# Reading a nanobody interface, mutation by mutation

The starting design is a nanobody that sits against strands and loops of its target, a DUF3297 family protein from *Herbaspirillum*. All structures here are modeled, so every effect on binding is a prediction rather than a measurement.

Target: MNDTAQRPSFPDRLSVDPRSPHYVAAVFEFDVGIKLNGKEFNNVGEYCISEGWIKIPAGRALDRKGNPMMTKLKGQVEPFYR

Starting design: QVQLQESGGGLVQAGGSLRLSCAASGSTSNIIYEGWYRQAPGKQRELLASIMDDGSTDYADSVKDRFTISRDNAKNTVYLQINSLKPEDTAVYYCNSLRLTRGNNVPAYWGQGTQVTVSS

Here is the predicted structure of the unmutated complex.
């Protein structure tokens, strides 16, 4: 069964937001993890490998439009499939 | 359980400088990120500068030549030196910190803000 499933290569930049140009639905058919500098982080909203960052929510803070405020953490990004 | 307190804001003439402070108290172990933001009336809160636990820094393009972030670990305090101030820098300035906890969760803490007003 899993032998017919093909996990796509991770893109250089990936967003969980379906409205983003960096959303890649095929990747999210699988359980995705994100490491930054060897440490795994929950709730990563977006990453970029070549620019070396992840974005995570700044707690429950929201901007004026109701979107989560995002914090950019710099480092070596490593996405992986569990 | 992290409390953040900003200070150092005030009224300053264009071309002037201020040094903002963000003092952290409480459970400050494993803070991995500290950032400075600002919010002008009617505008979104924007990131200005950040510093990671490894000491690396990042700046928004709009301020990178005028603002400097630094940290004094002994005082659990992060500073933002803001130079060559312009009227468009008028805003409430906030600091935040992110703490890495068990289970890979990253709670965020925010201060109440300090007002910076730049007159021409």
């Amino acid at each position: 069964m899993n032998d017919t499933a093909q996990r796509p290569s991770f893109p250089d930049r990936l967003s969980v937001d379906p409205r983003s140009p960096h959303y890649v639905a095929a990747v999210f058919e699988f359980d995705v993890g994100i490491k930054l500098n060897g440490k795994e982080f929950n709730n990563v909203g977006e990453y970029c490998i070549s620019e070396g960052w992840i974005k995570i929510p700044a707690g429950r803070a929201l901007d004026r439009k109701g979107n989560p405020m995002m914090t950019k953490l710099k480092g070596q990004v490593e996405p992986f499939y569990r | 359980q992290v409390q953040l307190q900003e200070s150092g804001g005030g009224l300053v003439q264009a071309g002037g400088s201020l040094r903002l402070s963000c003092a952290a108290s409480g459970s400050t172990s494993n803070i991995i990120y500290e950032g400075w933001y600002r919010q002008a009336p009617g505008k979104q809160r924007e990131l200005l500068a950040s510093i990671m636990d490894d000491g690396s820094t990042d700046y928004a393009d709009s301020v990178k030549d005028r603002f400097t972030i630094s940290r004094d670990n002994a005082k659990n305090t992060v500073y933002l030196q803001i130079n060559s101030l312009k009227p468009e820098d008028t805003a409430v300035y906030y600091c935040n910190s992110l703490r890495l906890t068990r289970g890979n969760n990253v709670p965020a803490y925010w201060g109440q803000g300090t007002q910076v007003t730049v007159s021409s």

Numbering is sequential along each chain, not by an antibody scheme. The binder's CDR3 lies along target residues Lys39 to Asn42 and also reaches Ile56, Ala58, Thr71 and Leu73. CDR1 meets the target's Phe41, Thr71 and Leu73, CDR2 forms salt bridges with its Lys39 and Lys74, and the framework leans on its Met69. Each design is made from the template, the best design so far.

## 1. L98V/A108D

Binder Leu98 touches target Thr71 and Leu73, and binder Ala108 touches target Ala58. What happens when the first shrinks and the second gains a charge?

The design is predicted to bind more weakly, and its placement is uncertain. Lost hydrophobic reach or a carboxylate beside a nonpolar residue could be responsible.

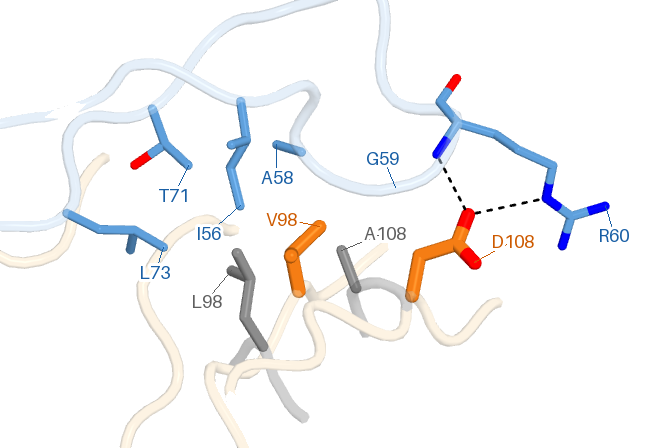
L98V/A108D near target Ala58, Thr71 and Leu73, with old side chains gray, new ones orange and target residues blue. Dashes in these pictures mark polar contacts in a single prediction; a bond that most other predictions lack is treated as absent in the text.

## 2. N105D

Binder Asn105 hydrogen-bonds to target Asn42. Does a charged side chain of the same shape make a difference?

Predicted affinity is higher, and N105D enters the template. Asp105 keeps the same partner, so its carboxylate may simply accept a stronger hydrogen bond.

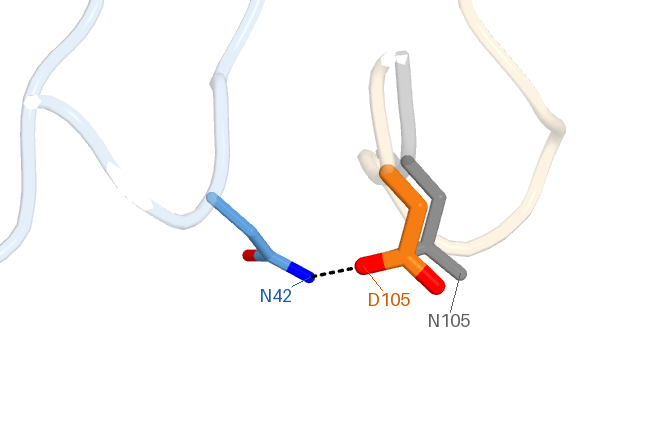
N105D beside target Asn42.

## 3. N104W

Binder Asn104 rests against target Glu40 and pairs backbone to backbone with Asn42. What does tryptophan's broad ring do here?

It is predicted to impair binding greatly. No reliable arrangement emerges, perhaps because the ring cannot fit where the two backbones run so close.

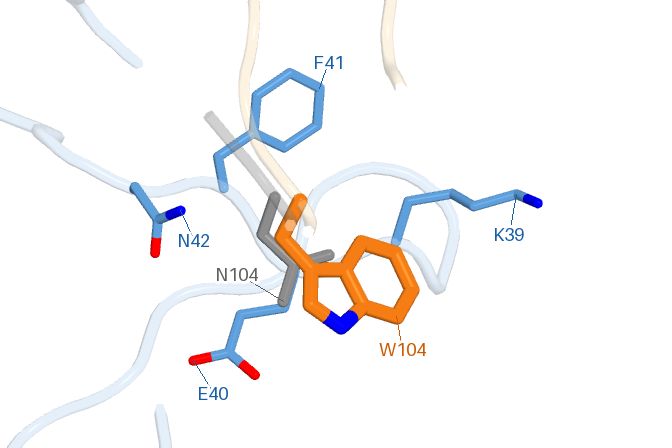
N104W near target Glu40, Phe41 and Asn42.

## 4. I32Y/N96S

Binder Ile32 contacts target Phe41, while binder Asn96 has no steady partner on the target. How do tyrosine and serine fare in their places?

The pair is computed to be strongly unfavorable, leaving the binder's position unresolved. Tyrosine may crowd Phe41, although N96S could also disturb the base of CDR3.

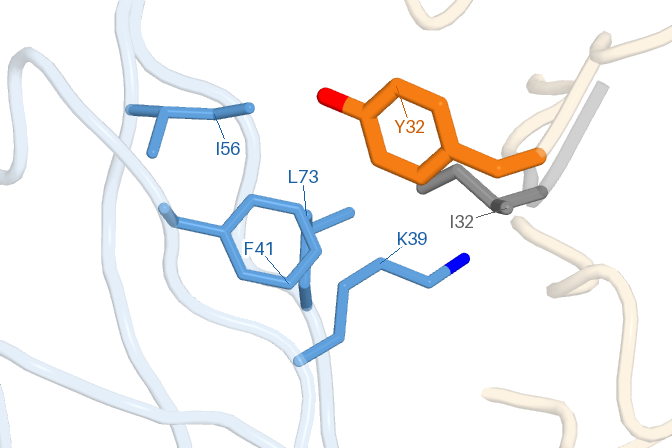
I32Y near target Lys39, Phe41, Ile56 and Leu73.

## 5. Y33A

Binder Tyr33 lies over target Thr71 and Leu73. What follows from trimming it to a methyl group?

Predicted affinity is lower. There is no dependable model of the new contacts, but alanine probably leaves this strand surface uncovered.

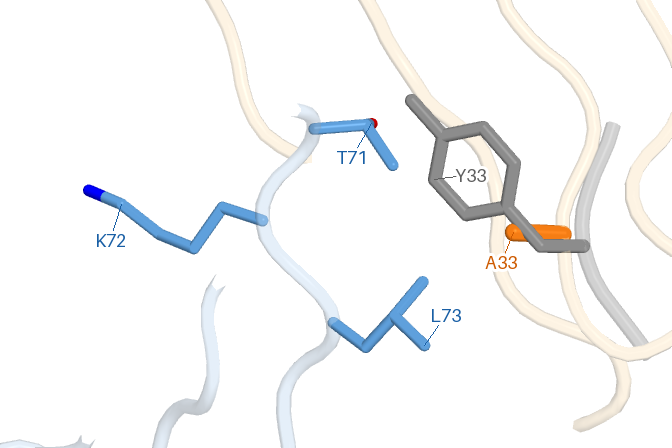
Y33A near target Thr71, Lys72 and Leu73.

## 6. V106P

Binder Val106 nestles against target Phe41 and Ile56. How does proline, also nonpolar but more rigid, compare?

This design is predicted to bind far more weakly and cannot be placed with confidence. Proline restricts the backbone and removes its amide hydrogen, which may distort the loop.

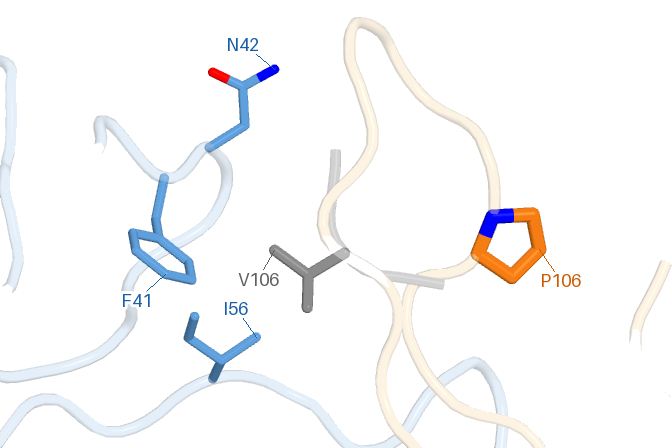
V106P, laid onto the earlier design's pose, near target Phe41, Asn42 and Ile56.

## 7. M52L/G103R

Binder Met52 touches target Leu73, and the backbone of binder Gly103 hydrogen-bonds to target Asn42. What do a branched leucine and a long arginine bring?

Together they are predicted to impair binding. Arg103 keeps the backbone bond, but Leu52 only grazes Leu73, and binder Asp58 stops resting against target Lys74. Looser CDR2 packing is a plausible cause, though arginine may contribute.

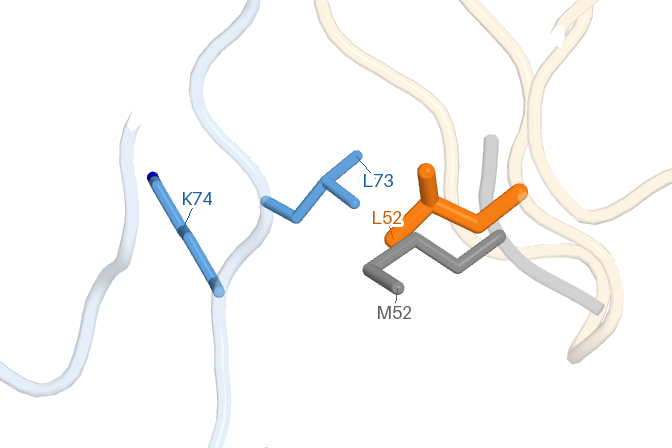
M52L near target Leu73 and Lys74.

## 8. D105V

Binder Asp105 hydrogen-bonds to target Asn42. What if this position turns hydrophobic?

Predicted affinity is much lower, and the complex is poorly defined. Valine's side chain cannot form a hydrogen bond, which likely explains the loss.

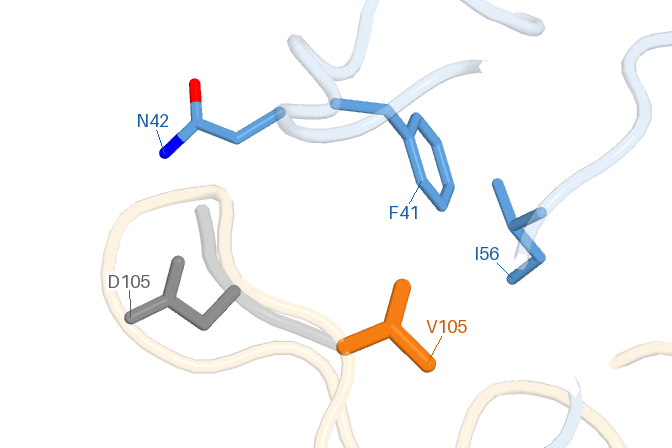
D105V near target Phe41, Asn42 and Ile56.

## 9. G103S

Binder Gly103 reaches target Asn42 through its backbone. Does adding a small polar side chain matter?

The mutation is computed to be favorable and joins the template. The backbone bond persists, and binder Met52 gains contact with target Lys74. The local contacts do not explain the gain; serine may steady a flexible loop.

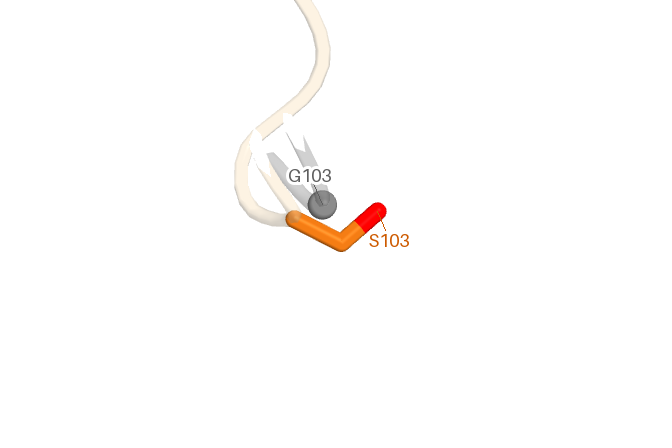
G103S, with no target residue close enough to be drawn.

## 10. D58G/V106A

Binder Asp58 forms a salt bridge with target Lys74, and binder Val106 meets target Phe41 and Ile56. What happens when both are cut back?

The design is predicted to bind much more weakly, with no settled position. Losing the charge pair, the hydrophobic bulk or both could account for this.

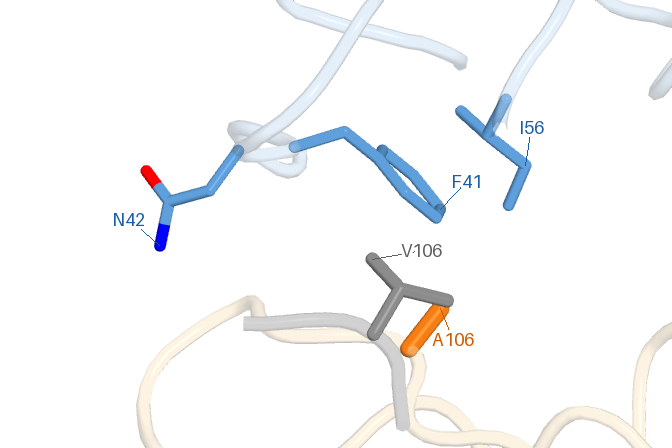
V106A near target Phe41, Asn42 and Ile56.

## 11. E34T/N104S

Binder Glu34 makes no lasting target contact, while binder Asn104 touches target Glu40 and Phe41 and pairs with the Asn42 backbone. How do two smaller, hydroxyl-bearing residues fare?

They are predicted to improve binding, and both pass into the template. Ser104 keeps those contacts and adds a hydrogen bond to the Glu40 backbone, while Thr34 still has no steady target partner. The new bond is an attractive explanation, but neither mutation is tested alone.

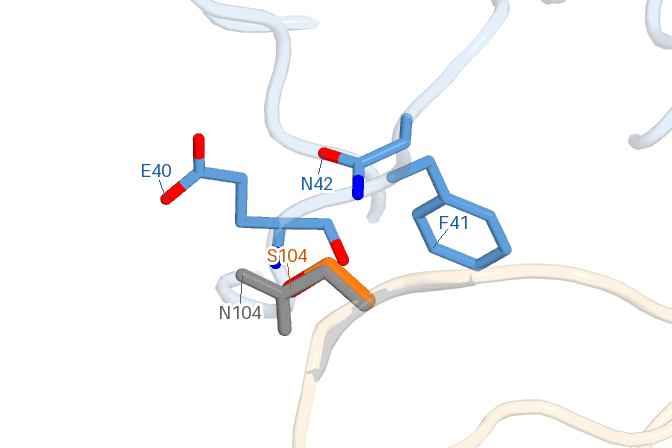
N104S near target Glu40, Phe41 and Asn42.

## 12. Y33H/S104D

Binder Tyr33 covers target Thr71 and Leu73, and binder Ser104 bonds to the backbone of target Glu40. What do histidine and aspartate make of these sites?

The pair is computed to be highly unfavorable, and its geometry is uncertain. Histidine offers less hydrophobic surface, and aspartate may be repelled by Glu40.

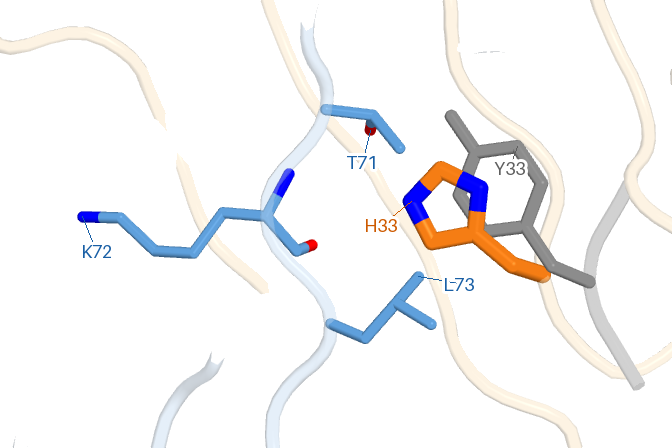
Y33H near target Thr71, Lys72 and Leu73.

## 13. L98F

Binder Leu98 sits against target Thr71 and Leu73. What does a larger, aromatic side chain do?

Predicted affinity is lower. Yet Phe98 keeps both partners and adds target Ile56, Pro57 and Ala58. Binder Tyr37 also gains a hydrogen bond to Thr71, and binder Asp58 settles against target Lys74. These contacts do not explain the result, though fitting the ring may cost some strain.

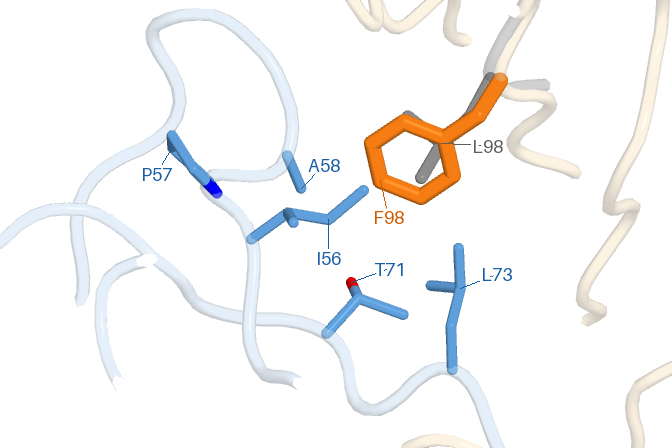
L98F among target Ile56, Pro57, Ala58, Thr71 and Leu73.

## 14. S104Q/D105Q

The side chains of binder Ser104 and Asp105 hydrogen-bond to the target's Glu40 backbone and Asn42, respectively. What if both become glutamine?

The change is predicted to impair binding severely. Gln104 touches Glu40, Phe41 and Asn42 and keeps the backbone pairing, but lacks serine's bond. Gln105 has no steady target contact, and binder Trp110 loses target Ala61. Glutamine seems too long for these close polar interactions.

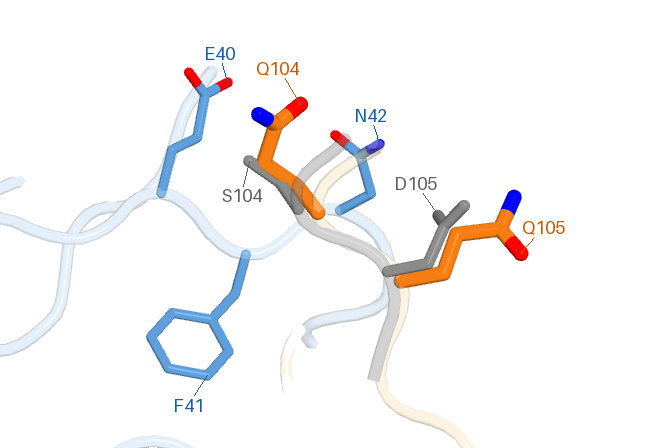
S104Q/D105Q near target Glu40, Phe41 and Asn42.

## 15. Y33F/L100V

Binder Tyr33 meets target Thr71 and Leu73, and binder Leu100 meets target Lys39 and Phe41. What comes of removing a hydroxyl from one and a carbon from the other?

Predicted affinity is far lower, and no trustworthy placement results. The hydroxyl may matter, or valine may fall short of Phe41; this design cannot separate the two.

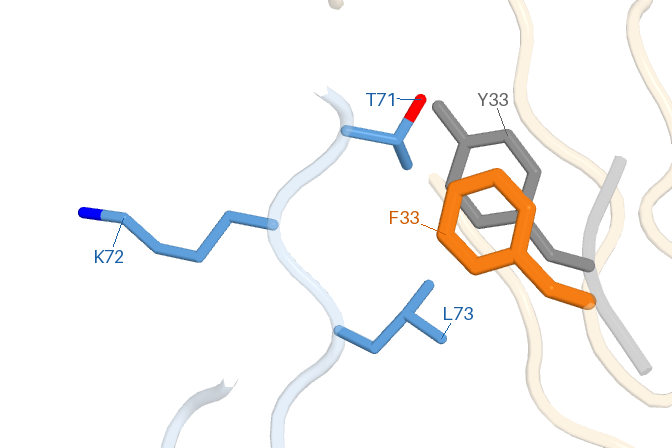
Y33F near target Thr71, Lys72 and Leu73.

## 16. D58Y/S104A

Binder Asp58 pairs with target Lys74, and binder Ser104 bonds to the backbone of target Glu40. How do less polar replacements compare?

The design is predicted to bind far more weakly. Its contacts cannot be read reliably, but tyrosine lacks the charge and alanine the hydroxyl, and either loss could be costly.

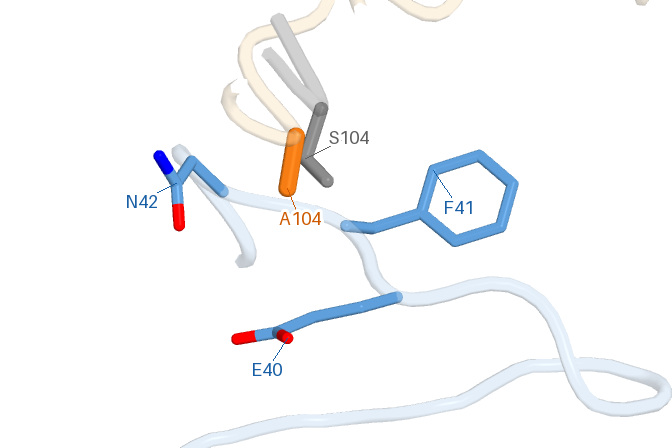
S104A near target Glu40, Phe41 and Asn42.

## 17. L98S

Binder Leu98 contacts target Thr71 and Leu73. How does a small polar residue suit this spot beside a threonine?

It is computed to be very unfavorable, with no clear binding geometry. Serine probably supplies too little nonpolar surface.

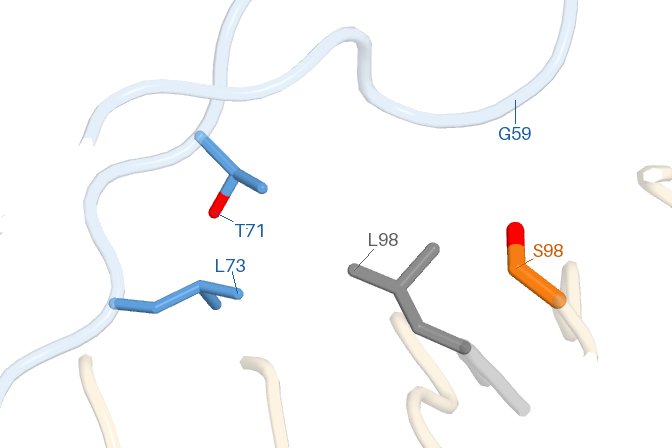
L98S near target Gly59, Thr71 and Leu73.

## 18. S56V/P107L

Neither Ser56 nor Pro107 of the binder touches the target consistently. What happens with valine and leucine there?

The design is predicted to bind more tightly and becomes the template. Val56 lies against target Lys74, while Leu107 finds no steady target partner. Binder Ile32 gains target Leu73, and binder Asp58 adds close contact with Lys74. Meanwhile, binder Arg45, Leu98 and Trp110 lose target Met69, Leu73 and Ala61, respectively. Valine may help by covering the lysine's hydrocarbon stem, or removing proline may let CDR3 adjust.

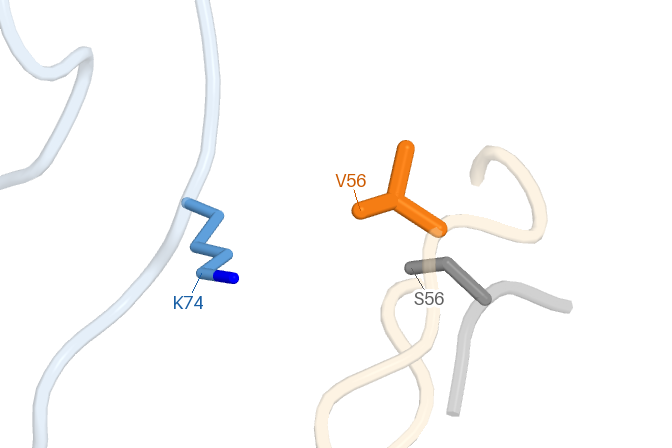
S56V beside target Lys74.

## The resulting design

Design 18 is the best overall, carrying E34T/S56V/G103S/N104S/N105D/P107L. Its predicted affinity is far higher than that of the starting design, and its interface is modeled with confidence.

Final design: QVQLQESGGGLVQAGGSLRLSCAASGSTSNIIYTGWYRQAPGKQRELLASIMDDGVTDYADSVKDRFTISRDNAKNTVYLQINSLKPEDTAVYYCNSLRLTRSSDVLAYWGQGTQVTVSS

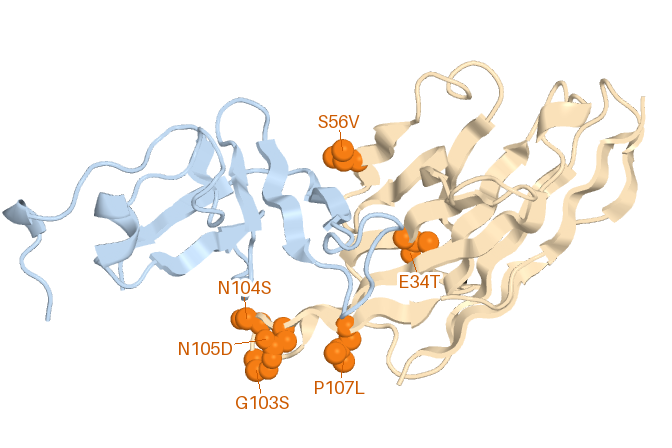
The whole final complex, with the target pale blue, the binder pale orange and side chains that differ from the start as orange spheres.

## What does this target want from a binder?

Along the target's Glu40 to Asn42 loop, the predictions favor short polar binder residues: serine at 103 and 104, and aspartate at 105. Designs with bulky residues at 104, or without a hydrogen bond from 105, fare much worse.

Over target Phe41, Ile56, Thr71 and Leu73, they favor keeping the binder's hydrophobic Ile32, Tyr33, Leu98, Leu100 and Val106. Fit appears to matter more than contact area, since leucine at 98 outperforms both phenylalanine and serine. The predictions also argue against alanine at 33 and proline at 106.

At the target's lysines, the favored design keeps binder Asp53 opposite Lys39 and Asp58 opposite Lys74, with Val56 alongside. This evidence is less direct, because Asp53 is never varied and positions 56 and 58, like 32 and 100, change only together with another mutation. Overall, the predictions favor preserving the hydrophobic contacts and charge pairs while making modest changes around them.